# Mutating a minibinder against a Burkholderiales oxidoreductase

The target was an NAD(P)/FAD-dependent oxidoreductase from Burkholderiales, or possibly one domain of it.

Target sequence: MPTDQPSSNSDLNTSASSAADAAPLPAQVDAIVIGGGPAGLTAALYLARFRRSVLLLDAAQSRLSKIPRSHNYPGFTEGVTGSDLLAMLREQTLRYPVHTAAVHVDSVQRREGGFEVGWAGGSARARQLLLATGVTDIPPSMPYVLEALRAGMLRYCPVCDGYQAIDQAVGIIADSEAGVGEALYLRHFTPHITLFMEQGAAALSEGARRRLAEAGIAWADEPIGSIRHWEGRITVHHGKRETVCDSLYCALGLEIHTGLAQQLGAKTDDDGYLVVDSHHATSVPGLWAAGDVSQGLNQITVAMAGAAIAAAAMHRRL

Starting binder sequence: MTEEQEKKLEKVIELFEKEGRSEFKLIVKKLKKEGDYEKAKEFAMQLLEYLSEDAKKEGKKILES

Structure prediction before any mutation:
Amino acid sequence: MPTDQPSSNSDLNTSASSAADAAPLPAQVDAIVIGGGPAGLTAALYLARFRRSVLLLDAAQSRLSKIPRSHNYPGFTEGVTGSDLLAMLREQTLRYPVHTAAVHVDSVQRREGGFEVGWAGGSARARQLLLATGVTDIPPSMPYVLEALRAGMLRYCPVCDGYQAIDQAVGIIADSEAGVGEALYLRHFTPHITLFMEQGAAALSEGARRRLAEAGIAWADEPIGSIRHWEGRITVHHGKRETVCDSLYCALGLEIHTGLAQQLGAKTDDDGYLVVDSHHATSVPGLWAAGDVSQGLNQITVAMAGAAIAAAAMHRRL
Amino acid sequence: MTEEQEKKLEKVIELFEKEGRSEFKLIVKKLKKEGDYEKAKEFAMQLLEYLSEDAKKEGKKILES
Repeated sequence: MPTDQPSSNSDLNTSASSAADAAPLPAQVDAIVIGGGPAGLTAALYLARFRRSVLLLDAAQSRLSKIPRSHNYPGFTEGVTGSDLLAMLREQTLRYPVHTAAVHVDSVQRREGGFEVGWAGGSARARQLLLATGVTDIPPSMPYVLEALRAGMLRYCPVCDGYQAIDQAVGIIADSEAGVGEALYLRHFTPHITLFMEQGAAALSEGARRRLAEAGIAWADEPIGSIRHWEGRITVHHGKRETVCDSLYCALGLEIHTGLAQQLGAKTDDDGYLVVDSHHATSVPGLWAAGDVSQGLNQITVAMAGAAIAAAAMHRRL
Repeated sequence: MTEEQEKKLEKVIELFEKEGRSEFKLIVKKLKKEGDYEKAKEFAMQLLEYLSEDAKKEGKKILES
């Protein structure tokens, strides 16, 4: 069988990195994985162990790196910090011949036999793509938001850490009645809940107020004026009042990172997630997705499971 | 908010996107939509401290021009 020409990269190496310690990136691989979080690293690990050539492209901003400690990832009796887990996954994956580049991918397009992926300063081709680009939680407008997040005072995910809210005074920030659902979910863990609609209680329907009252959930009447944290607590200023919380859950939604998939015309569901089948194939042949960018439950274990399923299917079709 | 101020915030938003800091981008976009330039600038300046020295200098130049 004829091999690809080693003219190597005339189109893909025009801006090849001058990395001092690494070989140049390959012009073409069997699979490109975009996103270096738990889904992307798991897919790269599986594909590399199947002896497929893999290029992992990651801007190094995984949602996992922002988790102060996960208590629901199995195998860690005392929990594991997001940064430690990410480092362990990366170390394991890179024991295998996975090519990596720390880049922000900004373009994808179909080419004969696969895809071409582009970033500032370079491009590469692959027979198949896996998108593991994840989501970004929409944060509240507050000073030192990253410090609050790292301290565990600001939270986004009751499924992840609702247990840690047991008996705490919990505030919930929302801009829609989706916040009612989050409050009802958290009510299972603590009776001490206050819902703060950004625009105030006028944004709550009579039905929503009745559901909250029946569940024993308080809500603030006035719009949020400001939020600050001090000495391990979060204070929400609303009208002429202040409410002090042990933790604050932010129910302002997500940005789902489907932009690259949209360039290829992949289908999304009504909530904006990529539609995938049971093998994690998207509606675009040769394009796969795993982790929070795709339909499912936004959990580390689910992201890894989907990535493993996708990688096995990708291998069979390479 | 003036047209010049909006353009400055748009440039910083673009910088955060280029740097892969979507969470910072989202904060500044929300504050820009609220129309309070000085608040948006204050938060943006704070968030720039998390970037590389070159990106931080670029962002400060945009906001202080």

Nothing here was measured: every structure and effect on binding is a computed prediction, best read as an informed guess.

1. The first mutant carried p.Glu17Leu, in helix 1 of the binder, and came out behind the starting design in the prediction. Glu17 had only grazed the target's His104, yet with leucine there the binder could not be placed reliably. So faint a contact does not explain the setback. The starting design remained the incumbent, the best design so far and the parent of the next mutant.

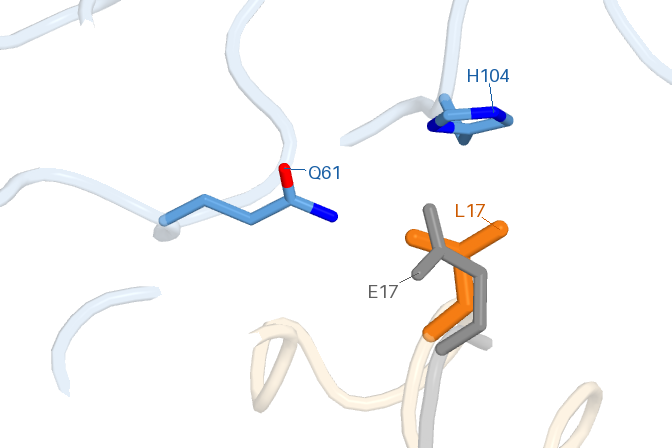
The p.Glu17Leu site, with the old side chain in gray, the new one in orange and target residues Gln61 and His104 in blue. These views use one predicted model apiece and draw its polar contacts as dashes; a bond that most other predictions lack is treated as absent in the text.

2. Pairing p.Phe24Leu in helix 2 with p.Gln46Asn in helix 3 put the mutant behind the incumbent. Phe24 had rested against the target's Leu146, while Gln46 had lain against the target's Tyr144 and hydrogen-bonded to its backbone. The mutant had no dependable binding position. Both replacements kept the general chemistry but shortened the side chain, so lost reach at either site is a plausible cause.

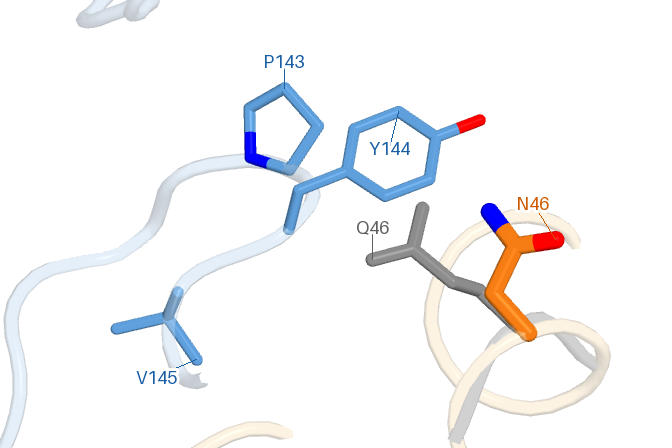
The p.Gln46Asn site beside target residues Pro143, Tyr144 and Val145.

3. With p.Gly20Ile in the loop before helix 2 and p.Leu26Gln in that helix, the design came out far behind. Gly20 had brushed the target's Gln61, and Leu26 had sat against the target's Thr136, Ile138 and Glu255. No trustworthy complex emerged afterward. Branched isoleucine may have strained a turn that suited glycine, or polar glutamine may have fitted poorly beside the target's Ile138.

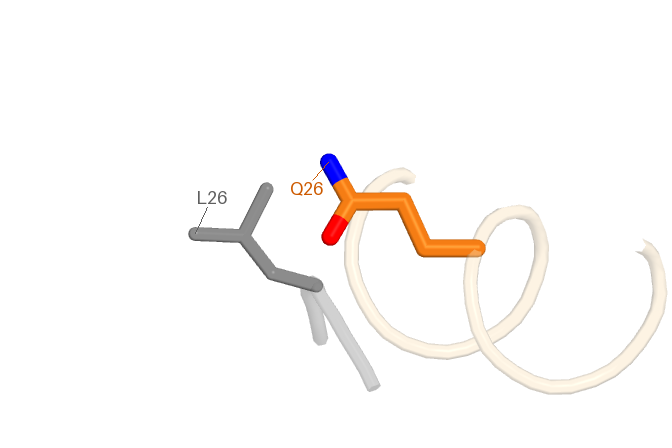
The p.Leu26Gln site, with the old binder overlaid on the new pose and no target residue near enough to draw.

4. The combination of p.Ser22Asn and p.Glu34Leu, both in helix 2, finished far behind in the prediction. Ser22 had nestled against the target's Thr136, whereas Glu34 had scarcely reached the target's Ser141. The mutant's placement was too uncertain to read new contacts from it. Asparagine might have crowded a spot that suited serine, or leucine might have been unwelcome on a polar surface.

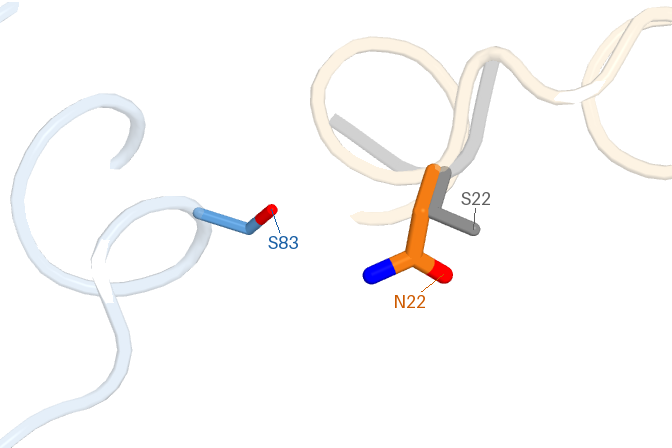
The p.Ser22Asn site and target residue Ser83, with the old binder superimposed on the new pose.

5. A mutant bearing p.Arg21Gln in the loop and p.Leu47Gln in helix 3 came out ahead and became the incumbent. Arg21 had leaned on the target's Gln61 and hydrogen-bonded to it, while Gln21 merely skimmed the target's Leu146. Neither residue at position 47 made a steady contact. Elsewhere, binder Glu23 gained contact with the target's Pro139 and Leu146, and binder Phe24 with its Val145. In exchange, binder Ser22 let go of the target's Thr136, and binder Phe43 of its Met142 and Pro143. Helix 2 may have settled better against a nonpolar patch, though neither mutation could be credited alone.

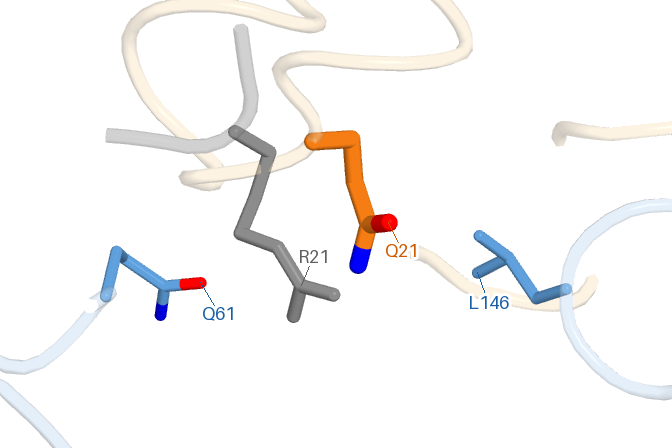
The p.Arg21Gln site with target residues Gln61 and Leu146.

6. Adding p.Glu23Pro and p.Leu31Tyr to helix 2 left the design far behind the new incumbent. Glu23 had formed a salt bridge with the target's Lys66 and lain against its Pro139 and Leu146, while Leu31 had only glanced off its Ser141. The prediction found no convincing arrangement for the mutant. Proline removes both the charge and a backbone hydrogen-bond donor, but the bulkier tyrosine could equally have been responsible.

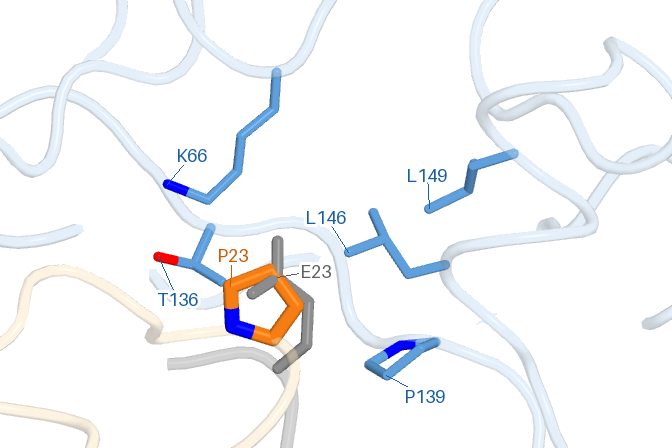
The p.Glu23Pro site among target residues Lys66, Thr136, Pro139, Leu146 and Leu149.

7. On its own, p.Leu31Tyr also came out far behind. Leucine's light touch on the target's Ser141 gave way to a binder with no reliable position. Tyrosine was therefore enough to spoil the prediction in this background, perhaps because its ring lacked room, and the previous mutant revealed little about proline.

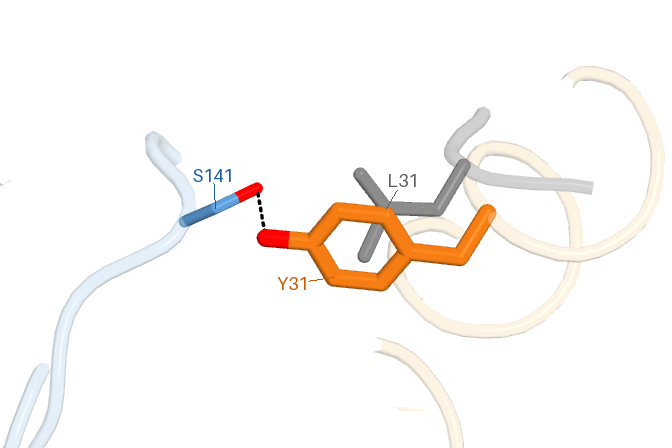
The p.Leu31Tyr site next to target residue Ser141.

8. Together, p.Lys29Asp and p.Glu34Asp in helix 2 landed far behind the incumbent. Lys29 had made a salt bridge with the target's Glu255, and Glu34 had sat near the like-charged target residue Glu198. Neither aspartate held a steady contact, and binder Phe43 lost its hold on the target's Ser141. Any relief from repulsion was probably outweighed by the broken salt bridge or by aspartate's poor fit in helices.

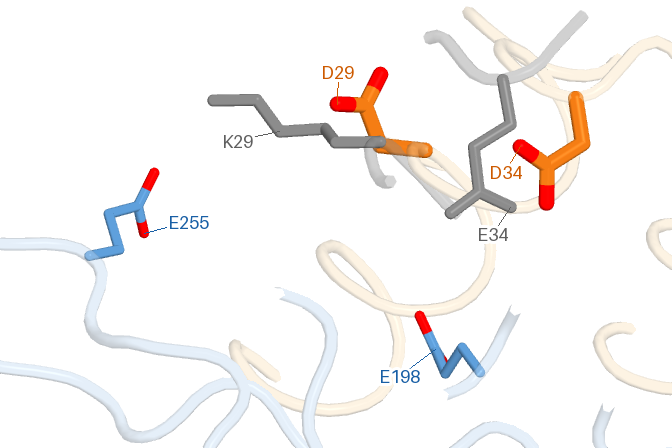
The p.Lys29Asp and p.Glu34Asp sites with target residues Glu198 and Glu255.

9. Next came p.Glu23Phe in helix 2 with p.Ala55Tyr in helix 4, and the prediction put the pair far behind. Phenylalanine could not reproduce Glu23's salt bridge to the target's Lys66, and the binder's placement became doubtful. Ala55 had made no lasting contact with the target, so position 23 was the likelier cause, although a large tyrosine could have disturbed the binder's own fold.

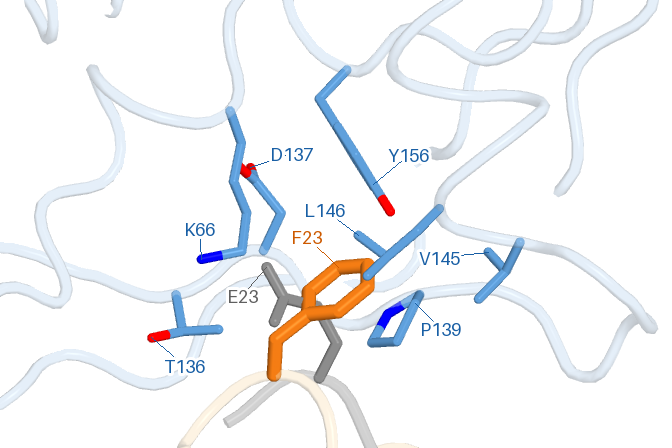
The p.Glu23Phe site with target residues including Lys66, Pro139, Val145, Leu146 and Tyr156.

10. The mutant with p.Phe24Ile and p.Leu26Phe, both in helix 2, came out behind. Phe24 had covered the target's Val145 and Leu146, but Ile24 reached only Leu146. Phe26 kept leucine's partners and added the target's Pro139. Backbone hydrogen bonds appeared from binder Glu17 to target Gln61 and from binder Gly20 to target Lys66. However, binder Lys29 and Lys30 lost their salt bridges to the target's Glu255 and Asp175, respectively. The bigger ring at position 26 may have propped the helix away from those acidic partners.

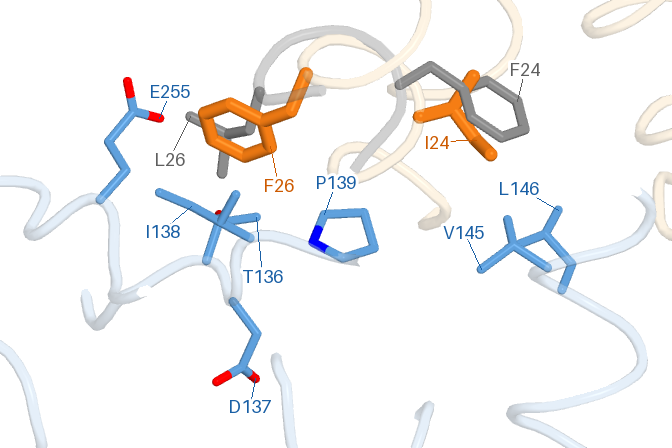
The p.Leu26Phe and p.Phe24Ile sites with target residues including Thr136, Ile138, Pro139, Val145, Leu146 and Glu255.

11. The single mutation p.Leu26Ala moved the design ahead in the prediction and was carried forward. Where leucine had pressed on the target's Thr136, Ile138 and Glu255, alanine only brushed them. Binder Glu34 also came near the target's Asp175, an unfavorable pairing of like charges. These contacts do not explain the gain, but a small, helix-friendly residue may have let helix 2 sit more comfortably.

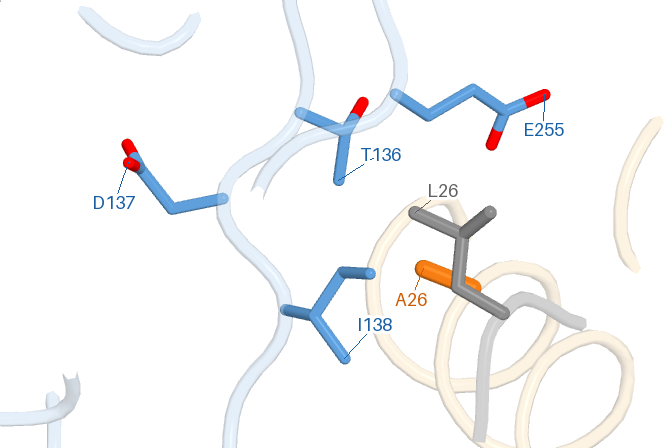
The p.Leu26Ala site facing target residues Thr136, Asp137, Ile138 and Glu255.

12. Combining p.Ile27Ala with p.Leu31Tyr in helix 2 gave a mutant that came out ahead and took over as incumbent. Ile27 had rested on the target's Pro139 and Ser141, whereas Ala27 lightly met its Ile138 and Pro139. Position 31 traded a faint contact with the target's Ser141 for one with its Glu198. The whole binder shifted, bringing its Glu23 against the target's Thr136 and its Ala26 against the target's Thr136 and Glu255. Binder Glu23 left the target's Leu146, and binder Lys25 and Lys30 lost salt bridges to the target's Glu255 and Glu198, respectively. The same tyrosine had fared badly before, so the alanines now at positions 26 and 27 may have allowed a seating that accommodated it.

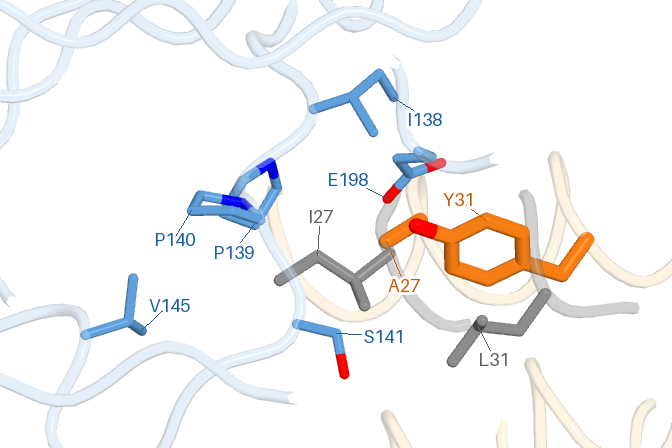
The p.Ile27Ala and p.Leu31Tyr sites with target residues including Ile138, Pro139, Ser141 and Glu198.

13. Introducing p.Glu23Asn in helix 2 and p.Tyr50Lys in helix 3 sent the design far behind. Glu23 had still been paired with the target's Lys66. Tyr50 had lain against the target's Tyr144, Leu146 and Glu147, hydrogen-bonding to Glu147 and to the backbone of Val145 and Leu146. The mutant had no credible binding position. Asparagine lacks the charge, and lysine lacks the ring and hydroxyl, so either mutation could have removed an anchor.

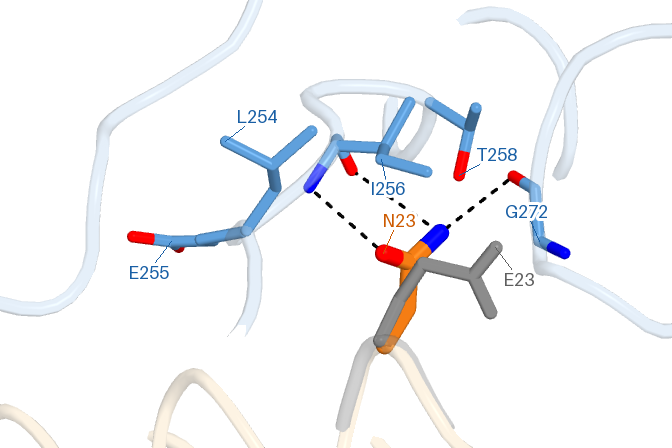
The p.Glu23Asn site, with the old binder overlaid on the new pose, near target residues Leu254, Glu255, Ile256, Thr258 and Gly272.

14. At the same positions, p.Glu23Phe and p.Tyr50Leu came out far behind in the prediction. Phe23 spread across the target's Lys66, Asp137, Pro139, Val145, Leu146 and Tyr156, and binder Ala27 settled onto the target's Pro139, but the salt bridge to Lys66 was gone. Leu50 touched only the target's Tyr144 and made none of tyrosine's hydrogen bonds. Broader packing apparently could not make up for the losses, though the two mutations' effects were not separated.

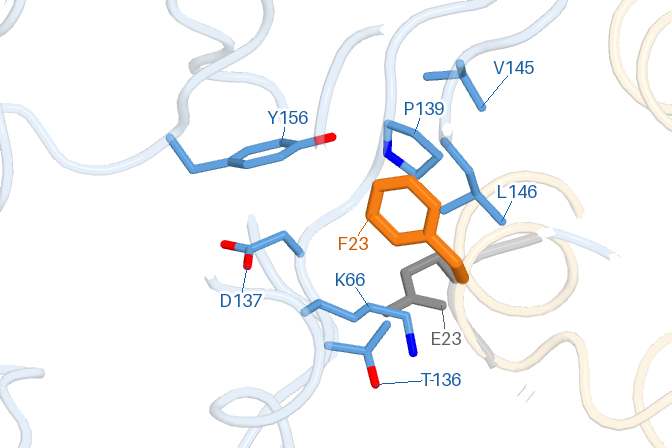
The p.Glu23Phe site surrounded by target residues including Lys66, Asp137, Pro139, Val145, Leu146 and Tyr156.

The best design was mutant 12, which carried p.Arg21Gln, p.Leu26Ala, p.Ile27Ala, p.Leu31Tyr and p.Leu47Gln. It came out far ahead of the starting design, with a confidently predicted interface.

Final binder sequence: MTEEQEKKLEKVIELFEKEGQSEFKAAVKKYKKEGDYEKAKEFAMQQLEYLSEDAKKEGKKILES

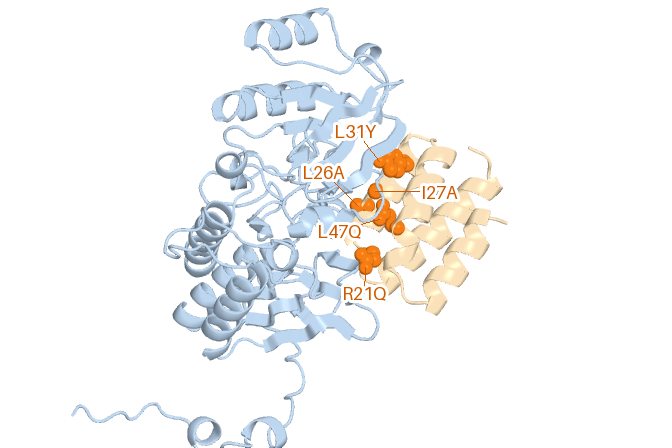
The whole final complex, with the target in pale blue, the binder in pale orange and side chains that differ from the start as orange spheres.

For this target, the predictions favor a binder that lays helices 2 and 3 along the target's stretch from Thr136 to Glu147. Aromatic side chains supply much of the packing: binder Phe24 on target Pro139, Val145 and Leu146, binder Phe43 on target Pro139 through Ser141, and binder Tyr50, which also hydrogen-bonds, on target Tyr144, Leu146 and Glu147. Neutral polar residues add further hydrogen bonds, from binder Ser22 to target Gln61 and from binder Gln46 and Gln47 to the backbone of target Met142.

Around that patch, the predictions favor complementary charges: an acid at binder position 23 for the target's Lys66, and lysines at binder positions 29, 30 and 39 for its Glu255, Asp175 and Glu198. They also favor small residues at binder positions 26 and 27, the only setting in which Tyr31 was tolerated. The binder changes to avoid appear to be adding bulk at 26, removing the charge at 23, reversing it at 29, and giving up the rings at 24 or 50, though each of those warnings rests on mutations made in pairs.